The target is a GK1464-like domain-containing protein from Bacillales.

Target sequence: MDFISREAIIREMTESLPSMIDQYELEDIGVFEEEGEDDRYYFGFTIRKNGDVYMIHQPFKKNHEGKLAPIDSKWVIECDEGDSTGYNNLDDVFDYIKEGIKH

Starting nanobody, numbered sequentially along the chain: QWQLVESGGGLVQAGGSLRLSCTASGFTFRLYAMGWYRQTAGNEREWVAFITSVGRTEYADSVEGRFTISRDNAKNTVYLQMNSLKPEDTAVYYCAAGDFLFAAFGEPDYWGQGTPVTVSS

Here is the predicted structure of the unmutated complex.
């Protein structure tokens, strides 16, 4: 697994935004990034759907040159009562978001 | 459940052409970057090409100018047009898929079963 620049990751995420809006019928979506403790780094999306806002992310490891590699390639949905982890792809994330809204 | 199914492999003479197809199901095809890898006996899989969800393409140096990757989102299919084939292109070709991590890092989430290509001299 290679380490690549922050800019390359942001480019790929940004290119995906229009397709995500269309596919998941989103009201809005944006890219966010957050530096964590030590060598941790996070990239994710802030999503508006049906009036609600969701944040999802993946964890990355930063090397001494500031380049980044994914830790496990799984999505995390951020929740007030604790993160929901282990989502292998965006379809699984959006299935959870859709099902978690209804009884 | 996801599935990638390759087709179009076979025997071809050097200088000839083949078009590989890969049909996807079980995931949202148009959101995924798609790619082709190949493998010869006793070696690791070698990246060949990828195409992003918006159609941006990249190729390994060994195939650039001879191979063309393309996609048809309406058919959930990615293609690899292989022209000017050489004996060293002989391999099992694998379709692969992934989100922005695949496009950025070359780390596919999903793999097909492979389709063999033999280029005779």
């Amino acid at each position: 697994m290679d380490f690549i620049s922050r800019e390359a990751i942001i480019r790929e995420m940004t290119e995906s935004l229009p397709s995500m809006i269309d596919q998941y019928e989103l009201e809005d979506i944006g890219v966010f990034e957050e530096e964590g403790e030590d060598d941790r780094y996070y990239f994710g999306f802030t999503i508006r759907k049906n009036g609600d806002v969701y944040m999802i992310h993946q964890p990355f490891k930063k090397n001494h040159e500031g380049k980044l590699a994914p830790i496990d390639s799984k999505w995390v949905i951020e929740c007030d009562e604790g993160d929901s982890t282990g989502y292998n792809n965006l379809d699984d994330v959006f299935d959870y978001i859709k099902e978690g809204i209804k009884h | 459940q996801w599935q990638l199914v390759e087709s179009g492999g076979g025997l071809v003479q050097a200088g000839g052409s083949l078009r590989l197809s890969c049909t996807a199901s079980g995931f949202t095809f148009r959101l995924y970057a798609m790619g082709w890898y190949r493998q010869t006996a006793g070696n690791e899989r070698e990246w060949v090409a990828f195409i992003t969800s918006v159609g941006r393409t990249e190729y390994a140096d060994s195939v650039e100018g001879r191979f063309t990757i393309s996609r048809d989102n309406a058919k959930n299919t990615v293609y690899l047009q292989m022209n000017s084939l050489k004996p060293e292109d002989t391999a099992v070709y694998y379709c692969a898929a992934g989100d922005f991590l695949f496009a950025a890092f070359g780390e596919p989430d999903y793999w097909g079963q492979g389709t063999p290509v033999t280029v005779s001299s």

All structures and effects on binding described here are computed predictions, not measurements.

The binder with L31P+D109S should bind the target more avidly than the starting design. In CDR1, L31 lies against the target's helical residues S19, M20, Q23 and Y24; proline gives up M20 and keeps the rest. Position 109, in CDR3, has no lasting contact as either aspartate or serine. A compact ring may suit the helix surface, and shedding a negative charge may help near an acidic target, but this variant cannot separate the two. Both swaps are kept, and this design becomes the parent, the best so far, on which further swaps are made.

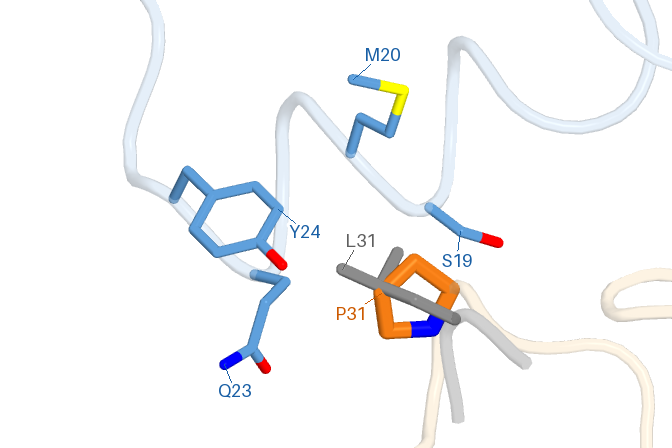
L31P beside target S19, M20, Q23 and Y24, with the old side chain gray, the new one orange and target residues blue. Only one of the repeated predictions is pictured each time, with dashes for its possible hydrogen bonds; the text goes by what most predictions agree on, which may be fewer bonds.

The predicted effect of A103P on binding is negative. In the parent, this CDR3 alanine rests on target E12, whereas the variant cannot be placed reliably on the target. Proline restricts the backbone and removes its amide hydrogen, either of which could disturb the loop. Alanine stays.

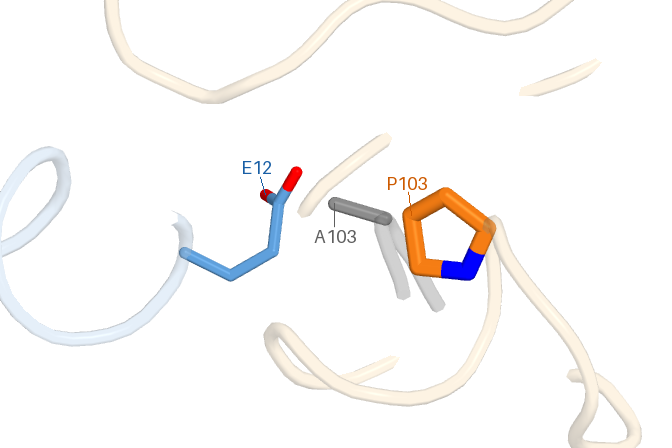
A103P beside target E12.

With L101W, binding is expected to suffer. The parent's L101, also in CDR3, fits against target F60, P70 and S73. Tryptophan might seem a natural partner for phenylalanine and proline, yet it leaves the binding geometry uncertain. Its broad, rigid ring is probably too large for the space that leucine occupies, and the swap is dropped.

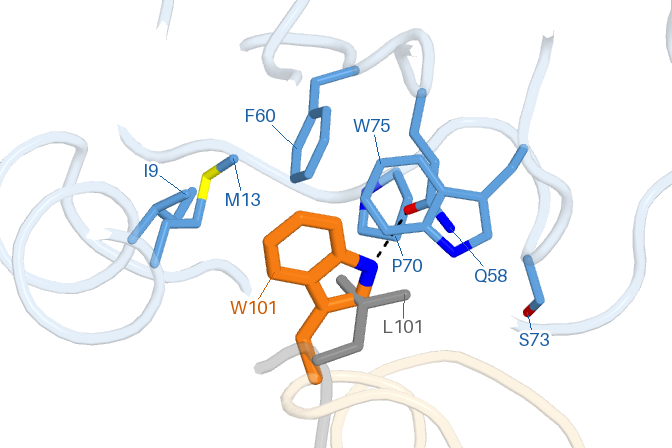
L101W among target I9, M13, Q58, F60, P70, S73 and W75.

In comparison to the parent, the binder carrying P31M shows essentially no change in predicted affinity. Methionine keeps proline's contacts with target S19, Q23 and Y24 and reaches M20 as well. Meanwhile, in CDR3, F100 loses target I9, and L101 loses target P70 and S73. The local gain and the distant losses may cancel, and proline is retained.

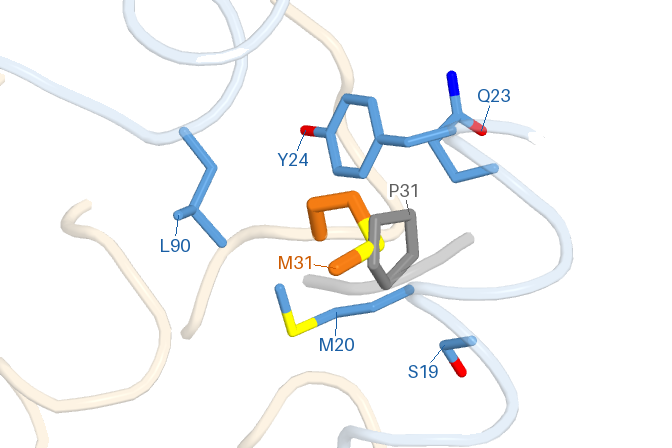
P31M with target S19, M20, Q23, Y24 and L90.

With the parent as the baseline, F100K sharply lowers computed affinity. The binder's F100 sits among target I9, E12, M13, F45 and W75, a largely hydrophobic site where a helix meets strands. With lysine there, no well-defined complex emerges. The likely cost is twofold: the aromatic packing disappears, and a charge that prefers water is offered mostly nonpolar surroundings. Phenylalanine remains.

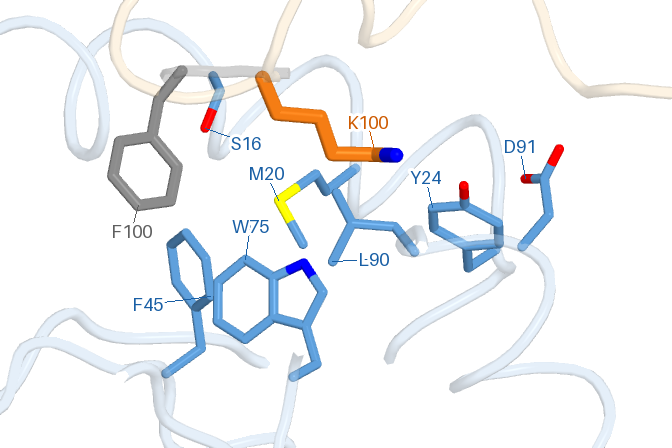
F100K, with the variant laid onto the parent's pose, near target S16, M20, Y24, F45, W75, L90 and D91.

Should P31L be made, recognition of the target is predicted to deteriorate. Proline's fit against target S19, Q23 and Y24 gives way to an uncertain arrangement. Because this variant restores the original leucine while keeping the binder's S109, it shows that proline contributes in its own right. Methionine does about as well as proline, so neither small size nor rigidity seems essential; perhaps leucine's branched end sits awkwardly on the helix. The parent keeps P31.

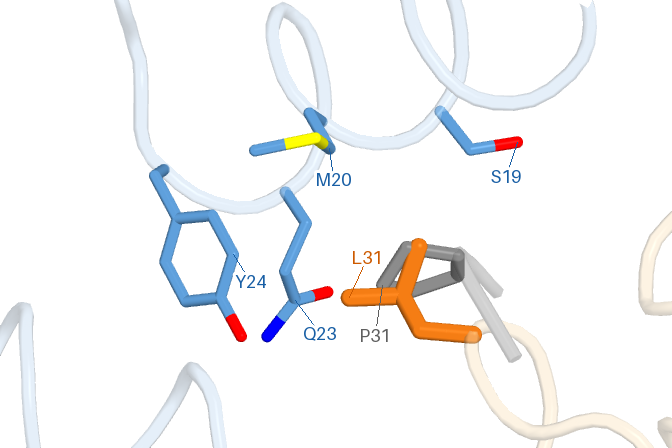
P31L beside target S19, M20, Q23 and Y24.

The binder with T52Y should bind far less avidly than the parent. T52, in CDR2, only grazes target E12 and E15, which might suggest room for a larger residue. With tyrosine, however, the binder finds no convincing position. A lightly contacting residue can still occupy a tight space, and the ring may crowd the target helix or the binder's own loops. The swap is discarded.

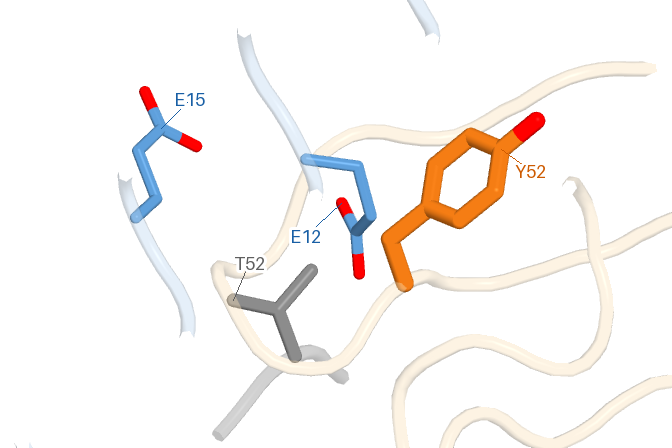
T52Y beside target E12 and E15.

The modelled effect of S53H+A103K on binding is strongly negative. In the parent, S53 of CDR2 brushes target E15, S16 and S19, while A103 of CDR3 leans on target E12. Lysine could in principle pair with that glutamate, but the complex is too uncertain to show such a bond. Both swaps add bulk against the same helix, and this variant alone cannot apportion the loss. Neither is kept.

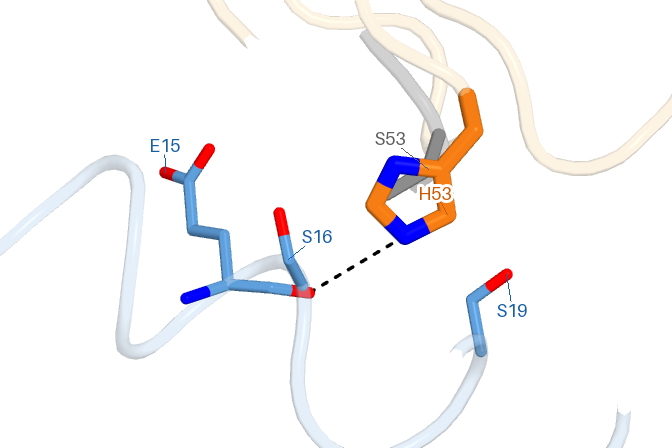
The S53H swap of S53H+A103K, with target E15, S16 and S19.

As for T52S, predicted binding suffers. Serine keeps the hydroxyl and removes only a methyl group, yet the binder's placement becomes doubtful. Threonine's faint contacts with target E12 and E15 do not explain this. Since both a smaller and a much larger residue do worse, threonine may help to support the shape of CDR2, and it stays.

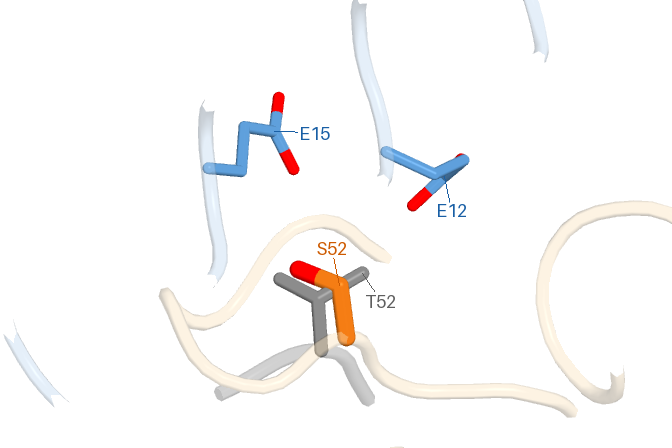
T52S beside target E12 and E15.

Compared with the parent, the binder carrying A104N shows a loss of predicted affinity. A104, in CDR3, makes only glancing contact with target I4 and E12, and the variant yields no dependable structure of the complex. Asparagine may bring a polar amide to a place where it finds no hydrogen-bonding partner, although the contacts offer little evidence. The parent is unchanged.

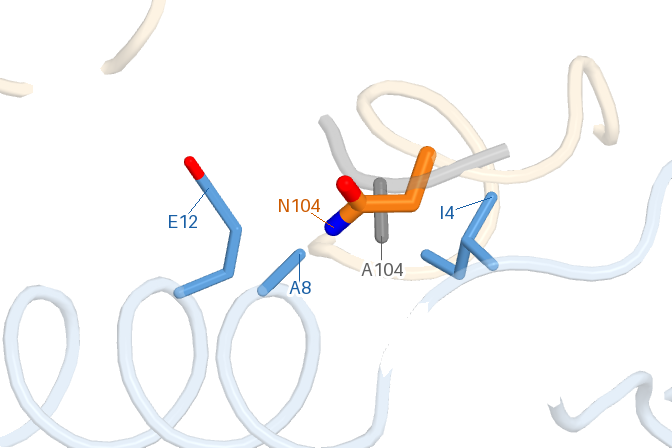
A104N near target I4, A8 and E12.

Relative to the parent, P31L+A103G lowers modelled affinity. The swaps remove both the proline that meets target S19, Q23 and Y24 and the methyl group that meets target E12, and the docking becomes ill defined. Glycine could loosen CDR3, but P31L alone already does worse, so no separate cost can be assigned to A103G. Both are set aside.

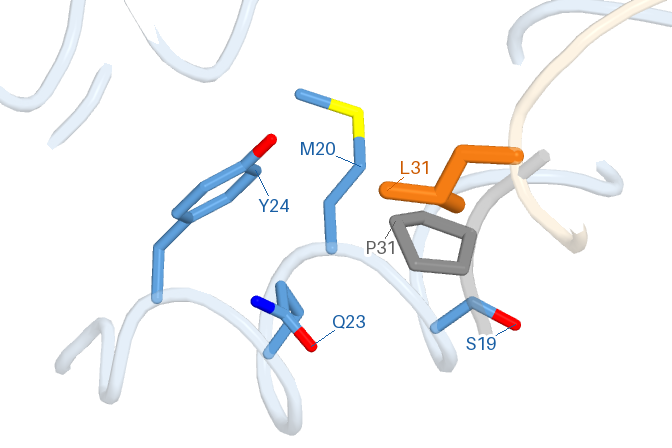
The P31L swap of P31L+A103G, with target S19, M20, Q23 and Y24.

Should S53H be made alone, recognition of the target is expected to deteriorate severely. Serine's light touch on target E15, S16 and S19 is replaced by no clear mode of binding, plausibly because an imidazole ring cannot fit so close to the helix. Histidine is thus sufficient for a loss like that of S53H+A103K, which leaves the effect of that lysine unknown. Serine is retained.

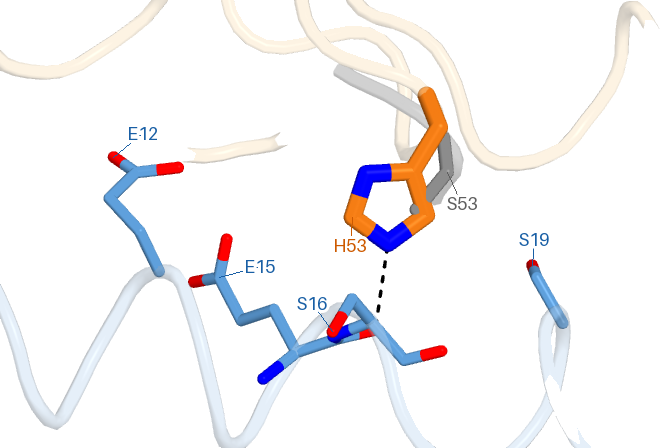
S53H with target E12, E15, S16 and S19.

The binder with R56K should hold the target less avidly than the parent does. R56, in CDR2, forms salt bridges with target E12 and E15, despite the like charge of target R11 nearby. Lysine preserves the charge, but the complex is no longer predicted with assurance. Arginine's longer reach and broad guanidinium group probably matter here beyond charge alone, and R56 stays.

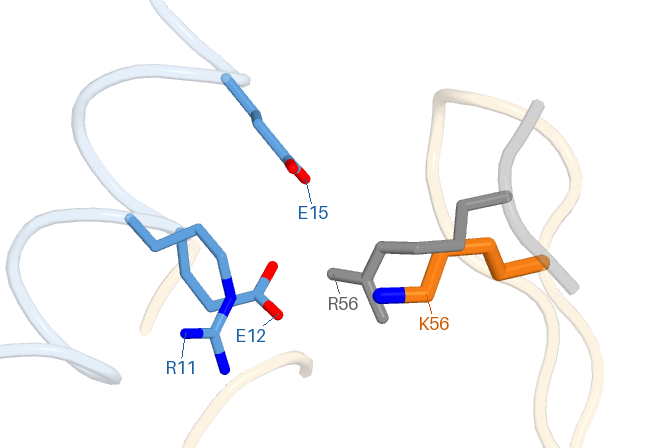
R56K with target R11, E12 and E15.

The computed effect of S53H+V54R on binding is strongly negative. The parent's V54 lies against target E15, next to where its S53 skims the helix. Arginine might be expected to pair with that glutamate, but the variant has no settled orientation on the target. It evidently fails to rescue S53H, and its own effect remains unresolved. Neither swap is carried forward.

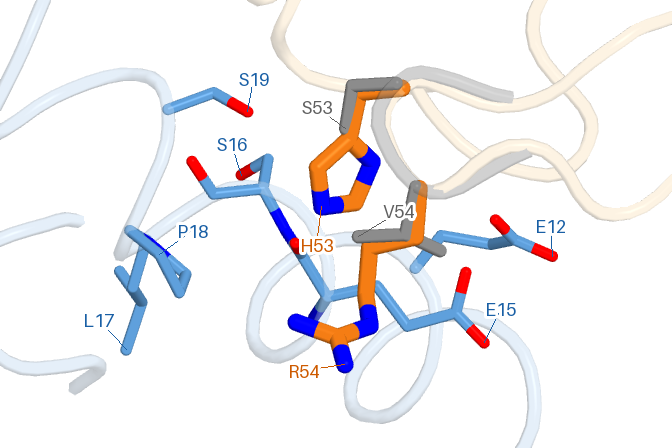
S53H+V54R, with the variant laid onto the parent's pose, near target E12, E15, S16, L17, P18 and S19.

With Y32K, predicted binding improves greatly. In CDR1, Y32 forms a hydrogen bond with target D91; lysine makes a salt bridge to that aspartate and adds a hydrogen bond to target Y24. Other binder residues gain packing too: T28 on target Y24, R30 on target Q23 and D99 on target N89. F100 lets go of target I9, and L101 of target P70 and S73, but the gains appear to outweigh this. In contrast to F100K, this swap puts a lysine where polar partners are well placed to receive it. The variant becomes the parent.

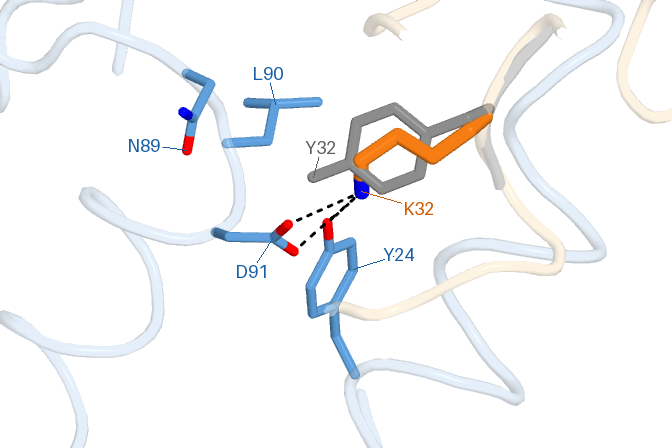
Y32K with target Y24, N89, L90 and D91.

In comparison to this new parent, the binder carrying A104F shows a large gain in predicted affinity. A104 scarcely reaches target I4, and phenylalanine has no persistent target contact at all, so direct packing does not explain the gain. The changes lie elsewhere in the binder: S53 forms a hydrogen bond to target S16, L101 makes a backbone hydrogen bond with target E12, and F102 settles against target I9, while R56 loses its salt bridge to target E12. The ring may pack within the nanobody and favor a better-fitting shape of CDR3, which the smaller, polar asparagine presumably could not do in the earlier parent. The swap is kept.

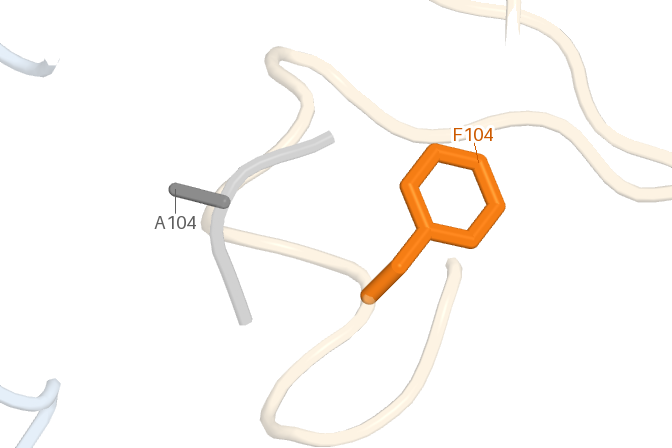
A104F, with the old binder laid onto the new pose and no target residue near enough to be drawn.

The best design overall is L31P+Y32K+A104F+D109S, which has a confidently modelled interface and is predicted to bind far better than the starting nanobody.

Final sequence: QWQLVESGGGLVQAGGSLRLSCTASGFTFRPKAMGWYRQTAGNEREWVAFITSVGRTEYADSVEGRFTISRDNAKNTVYLQMNSLKPEDTAVYYCAAGDFLFAFFGEPSYWGQGTPVTVSS

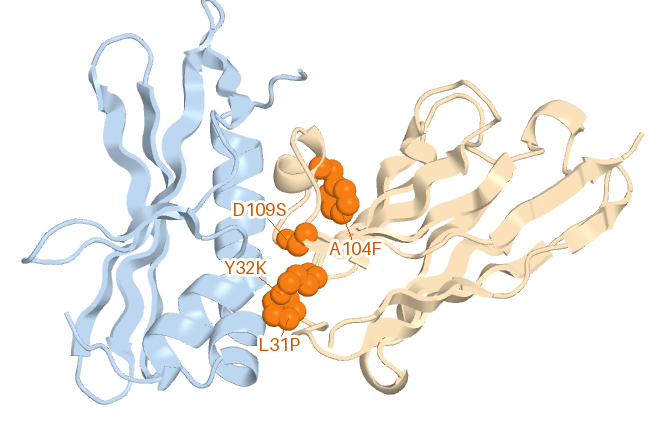
The whole final complex, with the target pale blue, the binder pale orange and the side chains that differ from the start as orange spheres.

For this target, the predictions favor a hydrophobic CDR3 center flanked by well-placed polar groups. The binder's F100 lies against target E12, M13, F45, W75 and L90, its F102 against target I9, M13, F60 and P70, and its F105 against target D2, I4 and P70. Of these aromatic residues only F100 is tested by a swap, and lysine is a very poor substitute. Nearby in the binder, leucine is preferred to tryptophan at 101 and alanine to proline at 103, while position 104 favors phenylalanine, apparently for its influence on the loop.

Around that center, the favored binder meets the target's acidic residues with positive side chains: K32 pairs with target D91, R30 with target D22, and R56 with target E15. The binder's T28 and Y110 add hydrogen bonds to target D91, and its D99 bonds to target W75 and the backbone of target L90. Facing the target's helical surface, the preferences are proline or methionine at 31, threonine at 52 and a small hydrogen-bonding serine at 53.

The predictions argue against charge in the hydrophobic site, bulky rings at binder positions 52, 53 and 101, leucine at 31 and asparagine at 104. They also give reason to distrust seemingly conservative swaps in CDR2, where both T52S and R56K are expected to weaken binding.